# Antibody substitutions at a site on glutamate 5-kinase

This site on *Bradyrhizobium* glutamate 5-kinase mixes leucines, isoleucines and tyrosines with arginines, lysines and aspartates. A binder has to cover the nonpolar side chains while finding partners for any charged or backbone groups that it takes out of water.

Target sequence, possibly a single domain: MLAEDLQGDIAELLDDPDYGRKVVLRREVPGTYDETTGATAPATQLSNTTRGLLLGYRDSLVDGTLIKRGDRKCILRVKGMTMSPQETDLLDVFDKTGKVITDTYTVVSFKTGELGGVPYLYTLQVRK

Starting antibody Fv: VH: QVQLLQGGAGLLKPSETLSLTCAVYGGSISDYIWSWIRQPPGKGLEWIGEITHSGRTNYNPSLESRISISVDTSKNQVFLRVRFVTAADTAVYFCSGSEDPLSPFDKIFIWGQGTMVTVSS VL: DIVMTQSPLSLPVTPGEPASISCRSSQSLPPEDSPAELVWYLQKPGQAPHLLIYLFPIRASGVPGRFSGSGSGTDFTLKISRVEVEDVGVYYCMQNWQTPLTFGQGTKLEIK

Structure prediction before any mutation:
């Protein structure tokens, strides 16, 4: 199995509006200090728009410490992304029209699915 | 790549304790949630219980007073014990594993080959 | 407990013909904004069950394209577009949302 095959299967699911949602992964990057001028540059925002599948955790897995009630699992379409997830990133989830944010989550943890060093999947644990 | 090999006694008398093992090859036992499932001859599948990656156990209420599921990380093995067996416990017993809940593959269960257990009077 | 009900329980088919297996849950799987926590297995004679579809309707790696899933809420369907002789066995749906995890009764597919 090739990473591209898995990416294709995941993209097919997530591009179906019955299953996937438009999402935006975003991060504030602090500006850097310039020793020459003595000034700090303004913060910038990294963001990627992609599609995500939001799932729940089954009752036996909610332990109140690692996985808290209300936590969601979000599977992201990797195709076209330029950023990799980090803890404390924000995830905006849109309605089916793609125009209205219905929820904003914080990334608690993540895993990257790779084959041969090529990412084909990001899996996020997210929390409001 | 992860493979499961089951062992344990397959013939029991009523009131004895069923003890089954599931040896794990090609992976670390602590990375998985382990389940036991049974299937009486000619019948459907019944989930017995699980031990999560954090060590918590969850048992089918119909059996919970009689069962225990445990792991031994030094031997890379999963265990099932069922106390006070009766003829109704005659079944093929499967161990099964899934990756931790944060993995994208946590819905994919790998299955052992099954162990036939017969309880005869 | 979530009860999973399959129909039909016996499904004789002629090779090359389509087949359809229904699975109904006693309550919605999972919360309304998520795809179903439903899994389909095939158990061939003398074997352990093996995965066909997970994260309904996603097909598992190595599963032929003739297998597909559809449905939502409480009603789910496994379809085989063109049955082959190797597809003989018992098909189970399972919900993976709430413990105890529960299976349908099984659908025995056989060649007529």
């Amino acid at each position: 199995m090739l990473a591209e095959d898995l990416q294709g299967d995941i993209a097919e699911l997530l591009d179906d509006p019955d299953y996937g949602r438009k999402v935006v992964l975003r991060r504030e990057v602090p500006g850097t200090y310039d020793e020459t001028t003595g000034a700090t540059a303004p913060a910038t925002q990294l963001s990627n728009t992609t599609r995500g599948l939001l799932l729940g955790y089954r009752d036996s897995l909610v332990d109140g410490t690692l996985i808290k009630r209300g936590d969601r699992k979000c599977i992201l379409r990797v195709k076209g992304m330029t950023m990799s997830p980090q803890e404390t990133d924000l995830l905006d989830v849109f309605d089916k029209t793609g125009k209205v944010i219905t929820d904003t989550y914080t990334v608690v943890s993540f895993k990257t699915g790779e084959l041969g060093g090529v990412p084909y999947l990001y899996t996020l644990q997210v929390r409001k | 790549q992860v493979q499961l090999l089951q062992g344990g006694a397959g013939l029991l008398k009523p009131s004895e304790t069923l003890s089954l093992t599931c040896a794990v090859y090609g992976g670390s036992i602590s990375d998985y949630i382990w389940s036991w499932i049974r299937q009486p001859p000619g019948k459907g599948l019944e989930w017995i219980g699980e031990i999560t990656h954090s060590g918590r156990t969850n048992y089918n209420p119909s059996l919970e007073s009689r069962i225990s599921i445990s792991v031994d990380t030094s031997k890379n093995q999963v265990f099932l014990r069922v106390r006070f067996v009766t003829a109704a416990d005659t079944a093929v017993y499967f161990c099964s594993g899934s990756e931790d809940p944060l993995s994208p593959f946590d819905k994919i269960f790998i299955w052992g080959q099954g162990t036939m257990v017969t309880v005869s009077s | 407990d979530i009860v999973m009900t399959q129909s039909p329980l016996s499904l004789p088919v002629t090779p090359g013909e389509p087949a359809s297996i229904s699975c109904r849950s006693s309550q919605s799987l999972p919360p309304e904004d998520s795809p179903a926590e439903l899994v389909w297995y095939l158990q061939k004679p003398g074997q352990a069950p093996h995965l066909l579809i997970y994260l309904f309707p996603i097909r598992a790696s190595g599963v032929p394209g003739r297998f597909s899933g559809s449905g939502s809420g409480t009603d789910f369907t496994l379809k085989i577009s063109r049955v082959e002789v190797e597809d003989v066995g018992v098909y189970y749906c399972m919900q993976n949302w709430q413990t105890p995890l529960t299976f349908g009764q099984g659908t025995k597919l056989e060649i007529k």

The prefixes H: and L: mark the antibody's heavy and light chains, and residues without a prefix belong to the target. Numbering is sequential along each chain. However plausible, all structures and binding effects here were computed, not measured. Each variant was compared with its parent, the best design up to that point.

## 1. H:Glu50→Asp + H:Thr52→Tyr + L:Thr99→Trp

H:Glu50 formed a salt bridge with Arg58 and a hydrogen bond to Ser60. H:Thr52 grazed Ser60 and Leu61, and L:Thr99 hydrogen-bonded to Asp59.

The variant came out far behind the starting design in the prediction. H:Tyr52 engaged Ser60 and Leu61, but H:Asp50 lost its partners, probably for lack of reach. L:Trp99 lay against Ser60, giving up the bonds to Asp59.

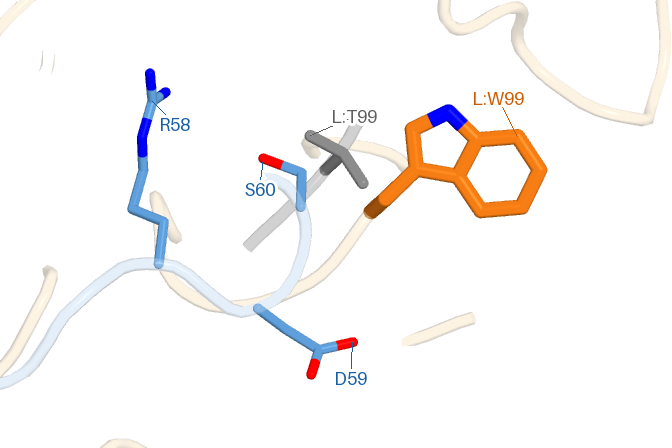
L:Thr99→Trp beside Arg58, Asp59 and Ser60, with the old side chain gray, the new one orange and target residues blue. Dashes in these pictures mark polar contacts in a single prediction; the description keeps to bonds found in a majority of the models.

## 2. L:Pro31→Tyr + L:Ser34→Gly

In CDR-L1, L:Pro31 had no lasting contact, while L:Ser34 hydrogen-bonded to the backbone of Leu54.

This pair came out ahead in the prediction and became the parent. L:Tyr31 covered Leu55 and Gly56 and hydrogen-bonded to the Gly56 backbone, and the L:Gly34 backbone bonded to that of Asp18. These gains apparently outweighed the loss of the salt bridge between L:Asp33 and Arg72.

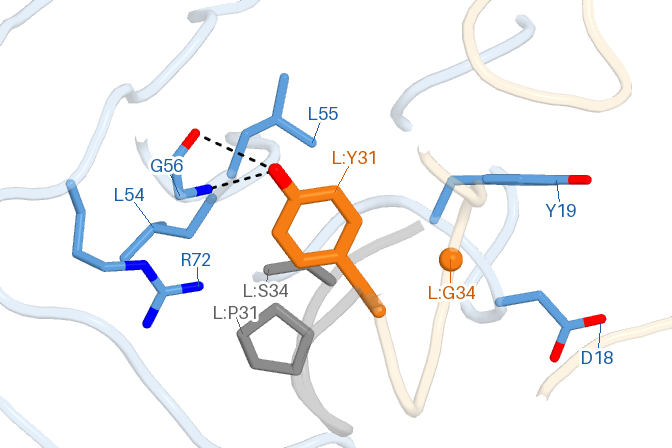
L:Pro31→Tyr + L:Ser34→Gly with Asp18, Leu54, Leu55 and Gly56.

## 3. H:Ile33→Leu + L:Tyr31→Pro

H:Ile33, in CDR-H1, rested on Leu61, and L:Tyr31 held Leu55 and Gly56.

The prediction put this variant behind its parent. The restored proline touched Leu55 but could not donate a hydrogen bond to Gly56, and H:Leu33 only brushed Leu61. Either loss may have mattered, and salt bridges gained elsewhere did not compensate.

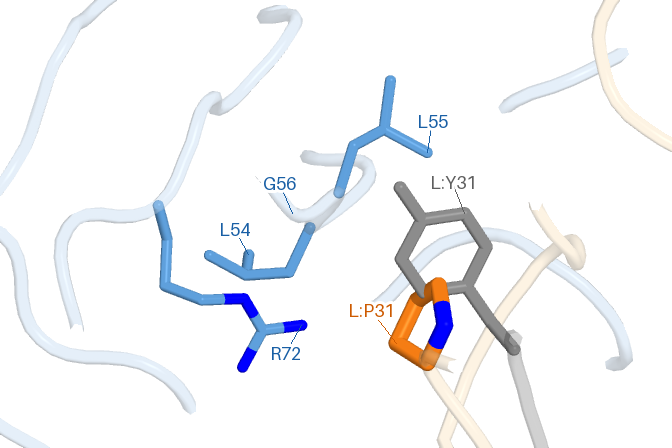
L:Tyr31→Pro beside Leu55 and Gly56.

## 4. H:Glu50→Tyr + L:Tyr31→Arg + L:Leu55→Arg

H:Glu50 paired with Arg58 and Ser60, while L:Tyr31 and L:Leu55 both leaned on the target's Leu55.

The variant fell far behind in the prediction and could not be placed reliably on the target. Removing a carboxylate and adding arginines plausibly worked against a site already rich in positive charge.

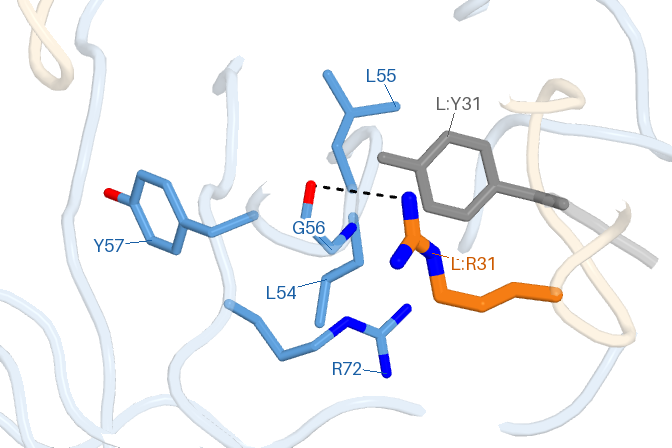
L:Tyr31→Arg with Leu55, Gly56 and Arg72.

## 5. H:Ile33→Val + H:Glu50→Ser + L:Tyr31→Asn

In the parent, H:Ile33 met Leu61, H:Glu50 held Arg58 and Ser60, and L:Tyr31 covered Leu55 and Gly56.

In the prediction this set came out far behind, with no dependable binding geometry. Every side chain had shrunk, which probably removed nonpolar contact along with the charge pairing.

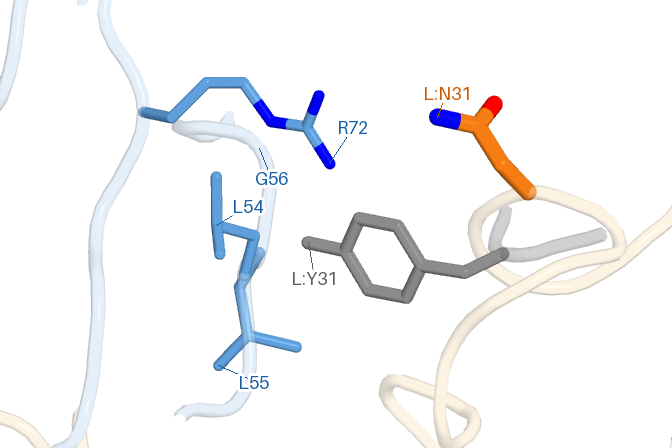
L:Tyr31→Asn with Leu54, Leu55 and Gly56.

## 6. H:Pro101→Ala + L:Pro35→Leu + L:Pro57→Glu

H:Pro101, in CDR-H3, nestled among Tyr57, Leu61 and Ile67, its backbone bonded to Lys73. L:Pro35 touched Tyr19 and Leu53, and L:Pro57 touched Tyr19.

The parent stayed ahead in the prediction. L:Leu35 additionally reached Leu13 and Leu55, and L:Glu57 hydrogen-bonded to Tyr19, but H:Ala101 hardly met the proline's former partners. Underfilling that nonpolar patch was the likeliest cost.

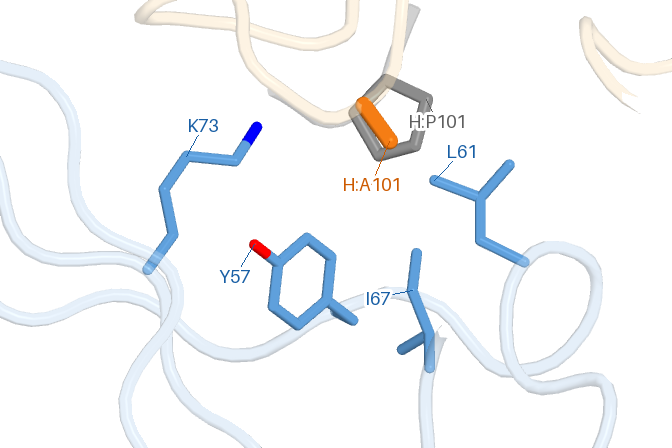
H:Pro101→Ala among Tyr57, Leu61, Ile67 and Lys73.

## 7. H:Phe105→Ile + L:Trp97→Phe

H:Phe105 contacted Leu13, Ile75 and Leu121, and L:Trp97 lay along Gly56, Tyr57 and Arg58.

This variant came out behind in the prediction. H:Ile105 lost touch with the target, L:Phe97 only skimmed Arg58, and the antibody shifted, loosening the hold of L:Tyr31. The larger aromatic side chains may have helped seat it.

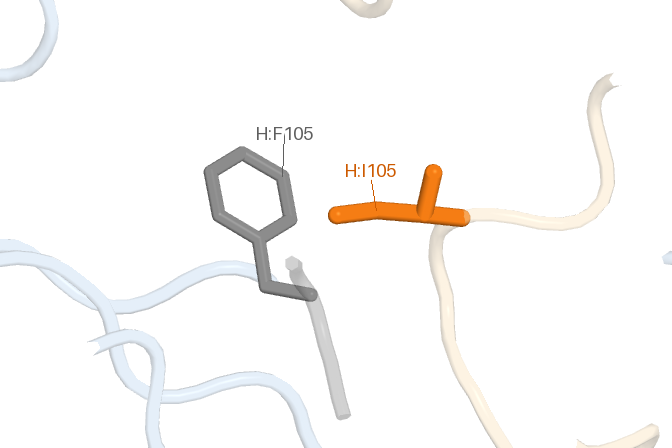
H:Phe105→Ile, with the parent overlaid on the new pose and no target residue near enough to draw.

## 8. H:Phe105→Trp + L:Gly34→Asn + L:Glu37→Gln

H:Phe105 sat against Leu13, Ile75 and Leu121. L:Gly34 bonded to the Asp18 backbone, and L:Glu37 scarcely reached Gly56.

The prediction left the variant far behind. H:Trp105 kept only Ile75, and L:Gln37 remained peripheral. L:Asn34 took up Leu55 and the Gly56 backbone as L:Tyr31 lost them, suggesting competition within the loop.

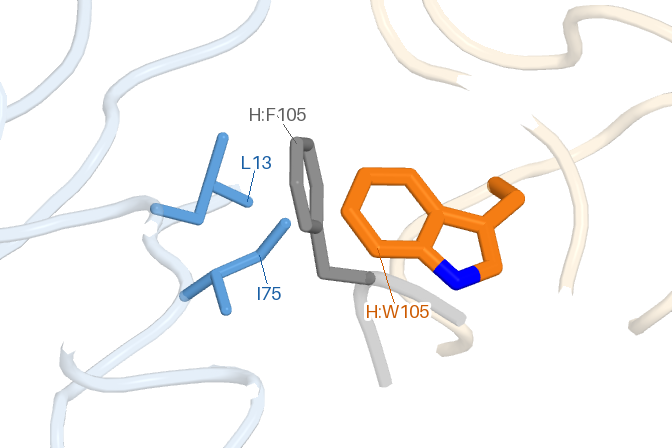
H:Phe105→Trp near Leu13 and Ile75, with the parent overlaid on the new pose.

## 9. H:Leu102→Phe + L:Asp33→Asn + L:Gly34→Tyr

H:Leu102 lay against Lys111 and Gln125, L:Asp33 formed a salt bridge with Arg21, and L:Gly34 bonded to Asp18.

Together these substitutions came out behind in the prediction. None of the new residues made more than glancing contact. Neutral asparagine could not keep the salt bridge, and the rings may have been too bulky for their positions.

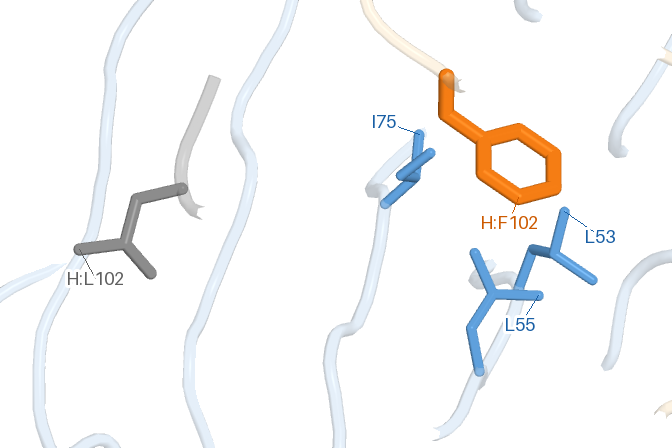
H:Leu102→Phe with Leu53, Leu55 and Ile75, the parent overlaid on the new pose.

## 10. H:Asp100→His + H:Ser103→Thr + L:Leu101→Tyr

H:Asp100 formed a salt bridge with Lys111, H:Ser103 lightly touched Lys73, Lys111 and Thr123, and L:Leu101 flanked Arg58.

The variant landed far behind in the prediction, its placement too uncertain for contacts to be read. Losing the charge opposite Lys111 or crowding Arg58 could have been responsible.

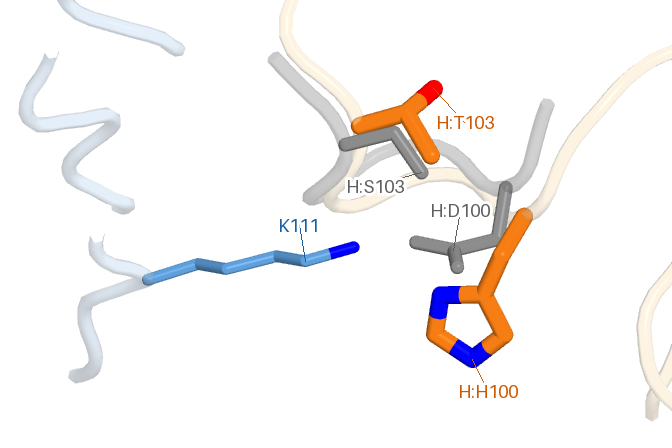
H:Asp100→His + H:Ser103→Thr with Lys111.

## 11. L:Gly34→Glu + L:Leu101→Ile

L:Gly34 made its backbone bond to Asp18, and L:Leu101, in CDR-L3, rested against Arg58.

The pair came out behind the parent in the prediction. L:Glu34 gained a salt bridge with Arg72, but the Asp18 bond disappeared, as did the bond from L:Tyr31 to Gly56. L:Ile101 only grazed Arg58, perhaps because isoleucine branches closer to the backbone.

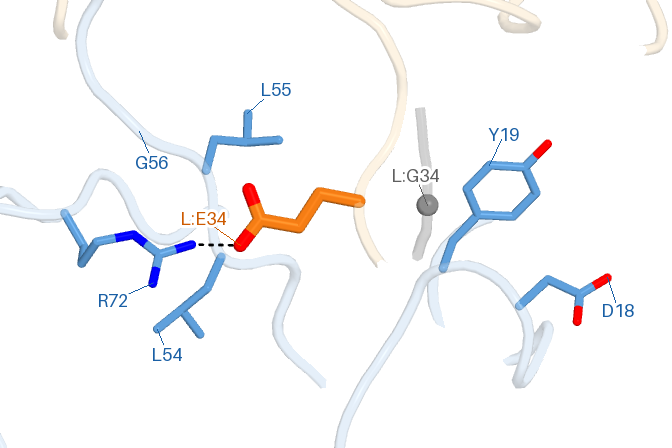
L:Gly34→Glu with Asp18, Gly56 and Arg72.

## 12. H:Ser54→Thr + H:Asn58→Ser + L:Pro57→Ser

In CDR-H2, H:Ser54 and H:Asn58 made faint contact with Leu66 and Ser60, respectively. L:Pro57, in CDR-L2, rested on Tyr19.

The prediction placed this variant far ahead, and it became the parent. The new side chains hardly touched the target, so their own contacts did not explain the gain. Elsewhere, H:Asp106 formed a salt bridge with Arg58, L:Tyr31 reached Arg72 and L:Pro35 reached Leu55. Meanwhile H:Ile33 and H:Thr52 left Leu61, and L:Tyr31 lost its hydrogen bond. The loops may have settled into a better overall fit, though no single substitution could be credited.

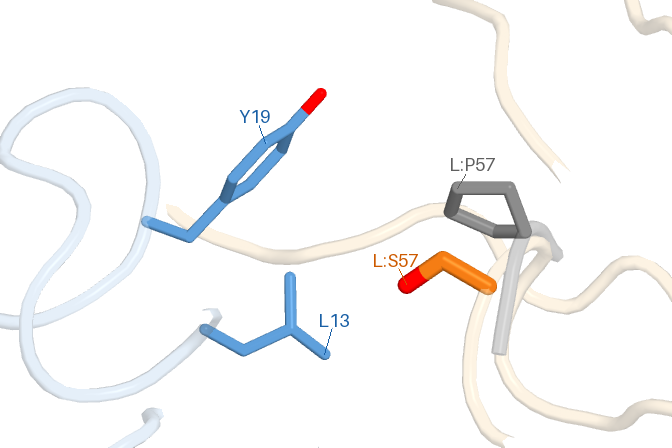
L:Pro57→Ser near Leu13 and Tyr19.

## 13. H:Pro104→Leu + L:Asn96→Ser

H:Pro104 sat on Leu121, and L:Asn96 hydrogen-bonded to Arg58.

Against the new parent, the variant came out far behind in the prediction. L:Ser96 lost the Arg58 bond. H:Leu104 met Thr123 and bonded through its backbone to Lys73, while H:Pro101 lost Tyr57, Leu61 and Lys73. The proline at H:104 may therefore have been holding CDR-H3 in shape.

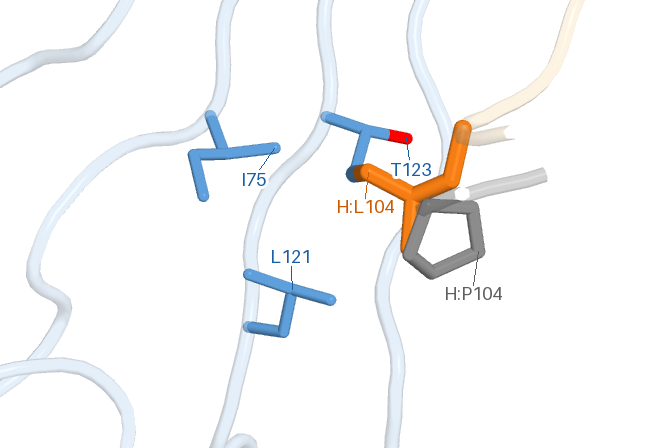
H:Pro104→Leu with Ile75, Leu121 and Thr123.

## 14. L:Ile58→Ala + L:Asn96→Asp + L:Trp97→Asn

L:Ile58 contacted the helical residues Asp9, Ile10 and Leu13. L:Asn96 bonded to Arg58, and L:Trp97 covered Gly56 and Tyr57.

The parent remained far ahead in the prediction. L:Ala58 no longer reached the helix, and L:Asn97 made little contact, so lost packing was a likely cause. L:Asp96 formed a salt bridge with Arg58, but H:Asp106 lost its own.

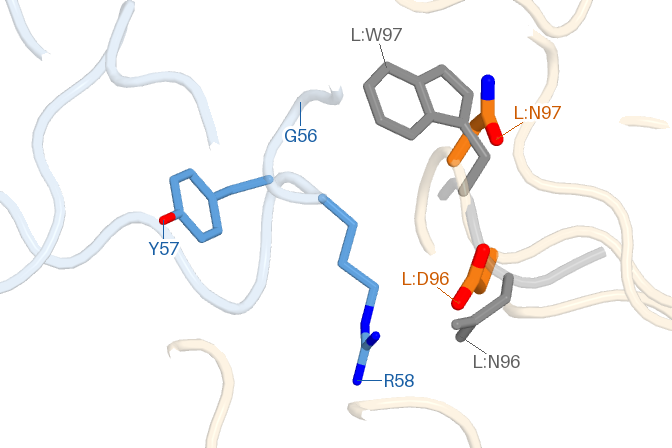
L:Asn96→Asp + L:Trp97→Asn beside Gly56, Tyr57 and Arg58.

## 15. H:Thr54→Ser + L:Ser57→Ala

H:Thr54 brushed Leu66, and L:Ser57 just reached Asp9 and Leu13.

These substitutions came out behind in the prediction. H:Ser54 met Asp63, L:Ala57 had no persistent partner, and H:Pro101 lost Tyr57, Ile67 and its Lys73 bond. Peripheral residues seemed able to influence the seating of CDR-H3, by a route the contacts did not reveal.

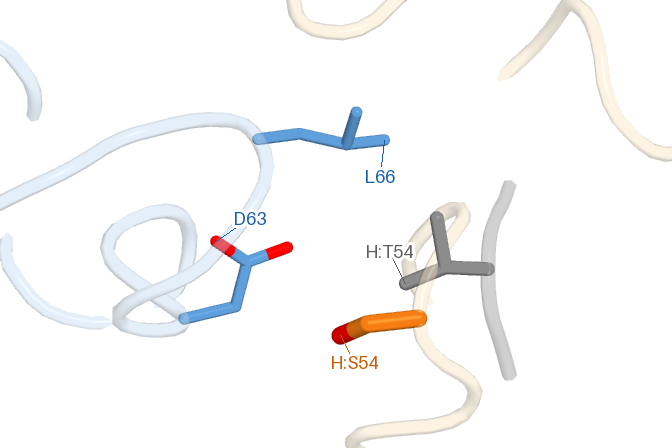
H:Thr54→Ser near Asp63 and Leu66.

## 16. L:Tyr31→Phe + L:Gly34→Glu + L:Asn96→Asp

L:Tyr31 lay against Leu55, Gly56 and Arg72, L:Gly34 skimmed Tyr19 and Leu54, and L:Asn96 bonded to Arg58.

In the prediction, the variant ended up far behind. L:Phe31 lost contact while L:Glu34 occupied Leu55 and Gly56, echoing variant 8. L:Asp96 again replaced H:Asp106 at Arg58, suggesting that the added acid merely traded one salt bridge for another.

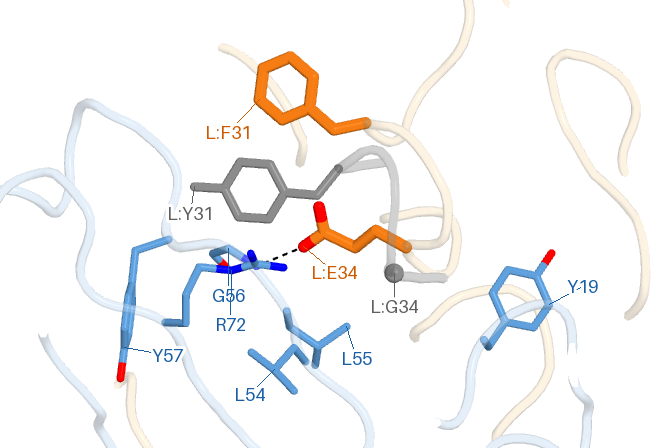
L:Tyr31→Phe + L:Gly34→Glu with Leu55, Gly56 and Arg72.

## 17. H:Leu102→Pro + L:Ser57→Ala

H:Leu102 rested against Lys111, and L:Ser57 lay at the edge of Asp9 and Leu13.

This pair came out behind in the prediction. H:Pro102 touched Gln125 instead, and L:Ala57 stayed clear of the target. H:Pro101 and H:Ser103 lost their backbone bonds to Lys73, which paired with H:Asp106 and L:Glu37. Proline may have distorted CDR-H3, although variant 15 also carried L:Ala57 and disturbed that loop.

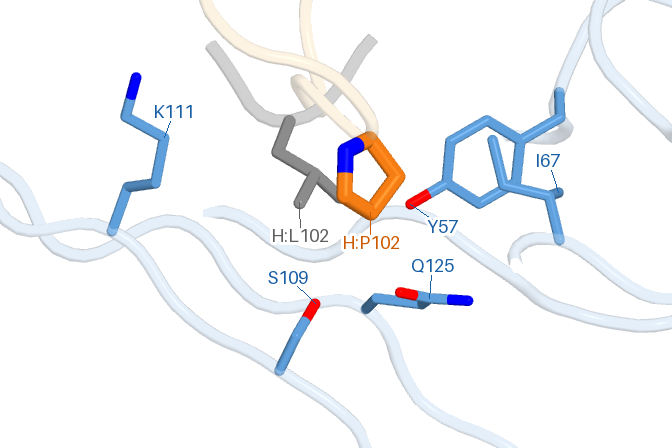
H:Leu102→Pro with Tyr57, Ile67, Lys111 and Gln125.

## The resulting design

Variant 12 was the best overall, far ahead of the start in the prediction and with a confidently modelled interface. It carried H:Ser54→Thr + H:Asn58→Ser + L:Pro31→Tyr + L:Ser34→Gly + L:Pro57→Ser.

Final sequence: VH: QVQLLQGGAGLLKPSETLSLTCAVYGGSISDYIWSWIRQPPGKGLEWIGEITHTGRTSYNPSLESRISISVDTSKNQVFLRVRFVTAADTAVYFCSGSEDPLSPFDKIFIWGQGTMVTVSS VL: DIVMTQSPLSLPVTPGEPASISCRSSQSLPYEDGPAELVWYLQKPGQAPHLLIYLFSIRASGVPGRFSGSGSGTDFTLKISRVEVEDVGVYYCMQNWQTPLTFGQGTKLEIK

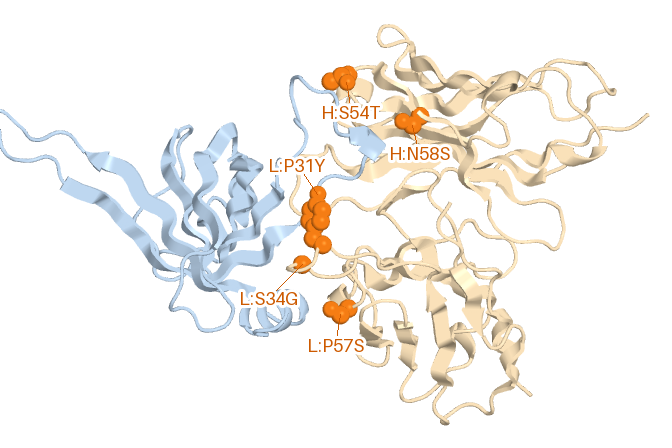
The final complex, with the target pale blue, the antibody pale orange and side chains that differ from the start as orange spheres.

## What this target wants from a binder

Substitutions were always made in groups, so preferences at single positions are inferences.

For the polar groups, the predictions favored acids at H:50 and H:106 facing Arg58, supported by neutral L:Asn96 and nonpolar L:Leu101. They also favored an acid at H:100 opposite Lys111, threonine at L:99 for Asp59, and a CDR-H3 backbone positioned to bond with Lys73.

For packing, they favored H:Pro101 against Tyr57, Leu61 and Ile67, H:Leu102 along Lys111, H:Pro104 on Leu121, and H:Phe105 on Ile10 and Ile75. In the light chain, the preferred residues were L:Tyr31 and L:Trp97 over the stretch from Leu55 to Tyr57, and L:Ile58 against the helix bearing Leu13. Glycine at L:34 and small hydroxyl side chains (H:Thr54, H:Ser58 and L:Ser57) suited the margins.

The predictions disfavored replacing H:Glu50, shrinking the main nonpolar side chains, enlarging L:Gly34, and adding or removing CDR-H3 prolines. A new salt bridge was no sure gain when it came at the expense of existing contacts.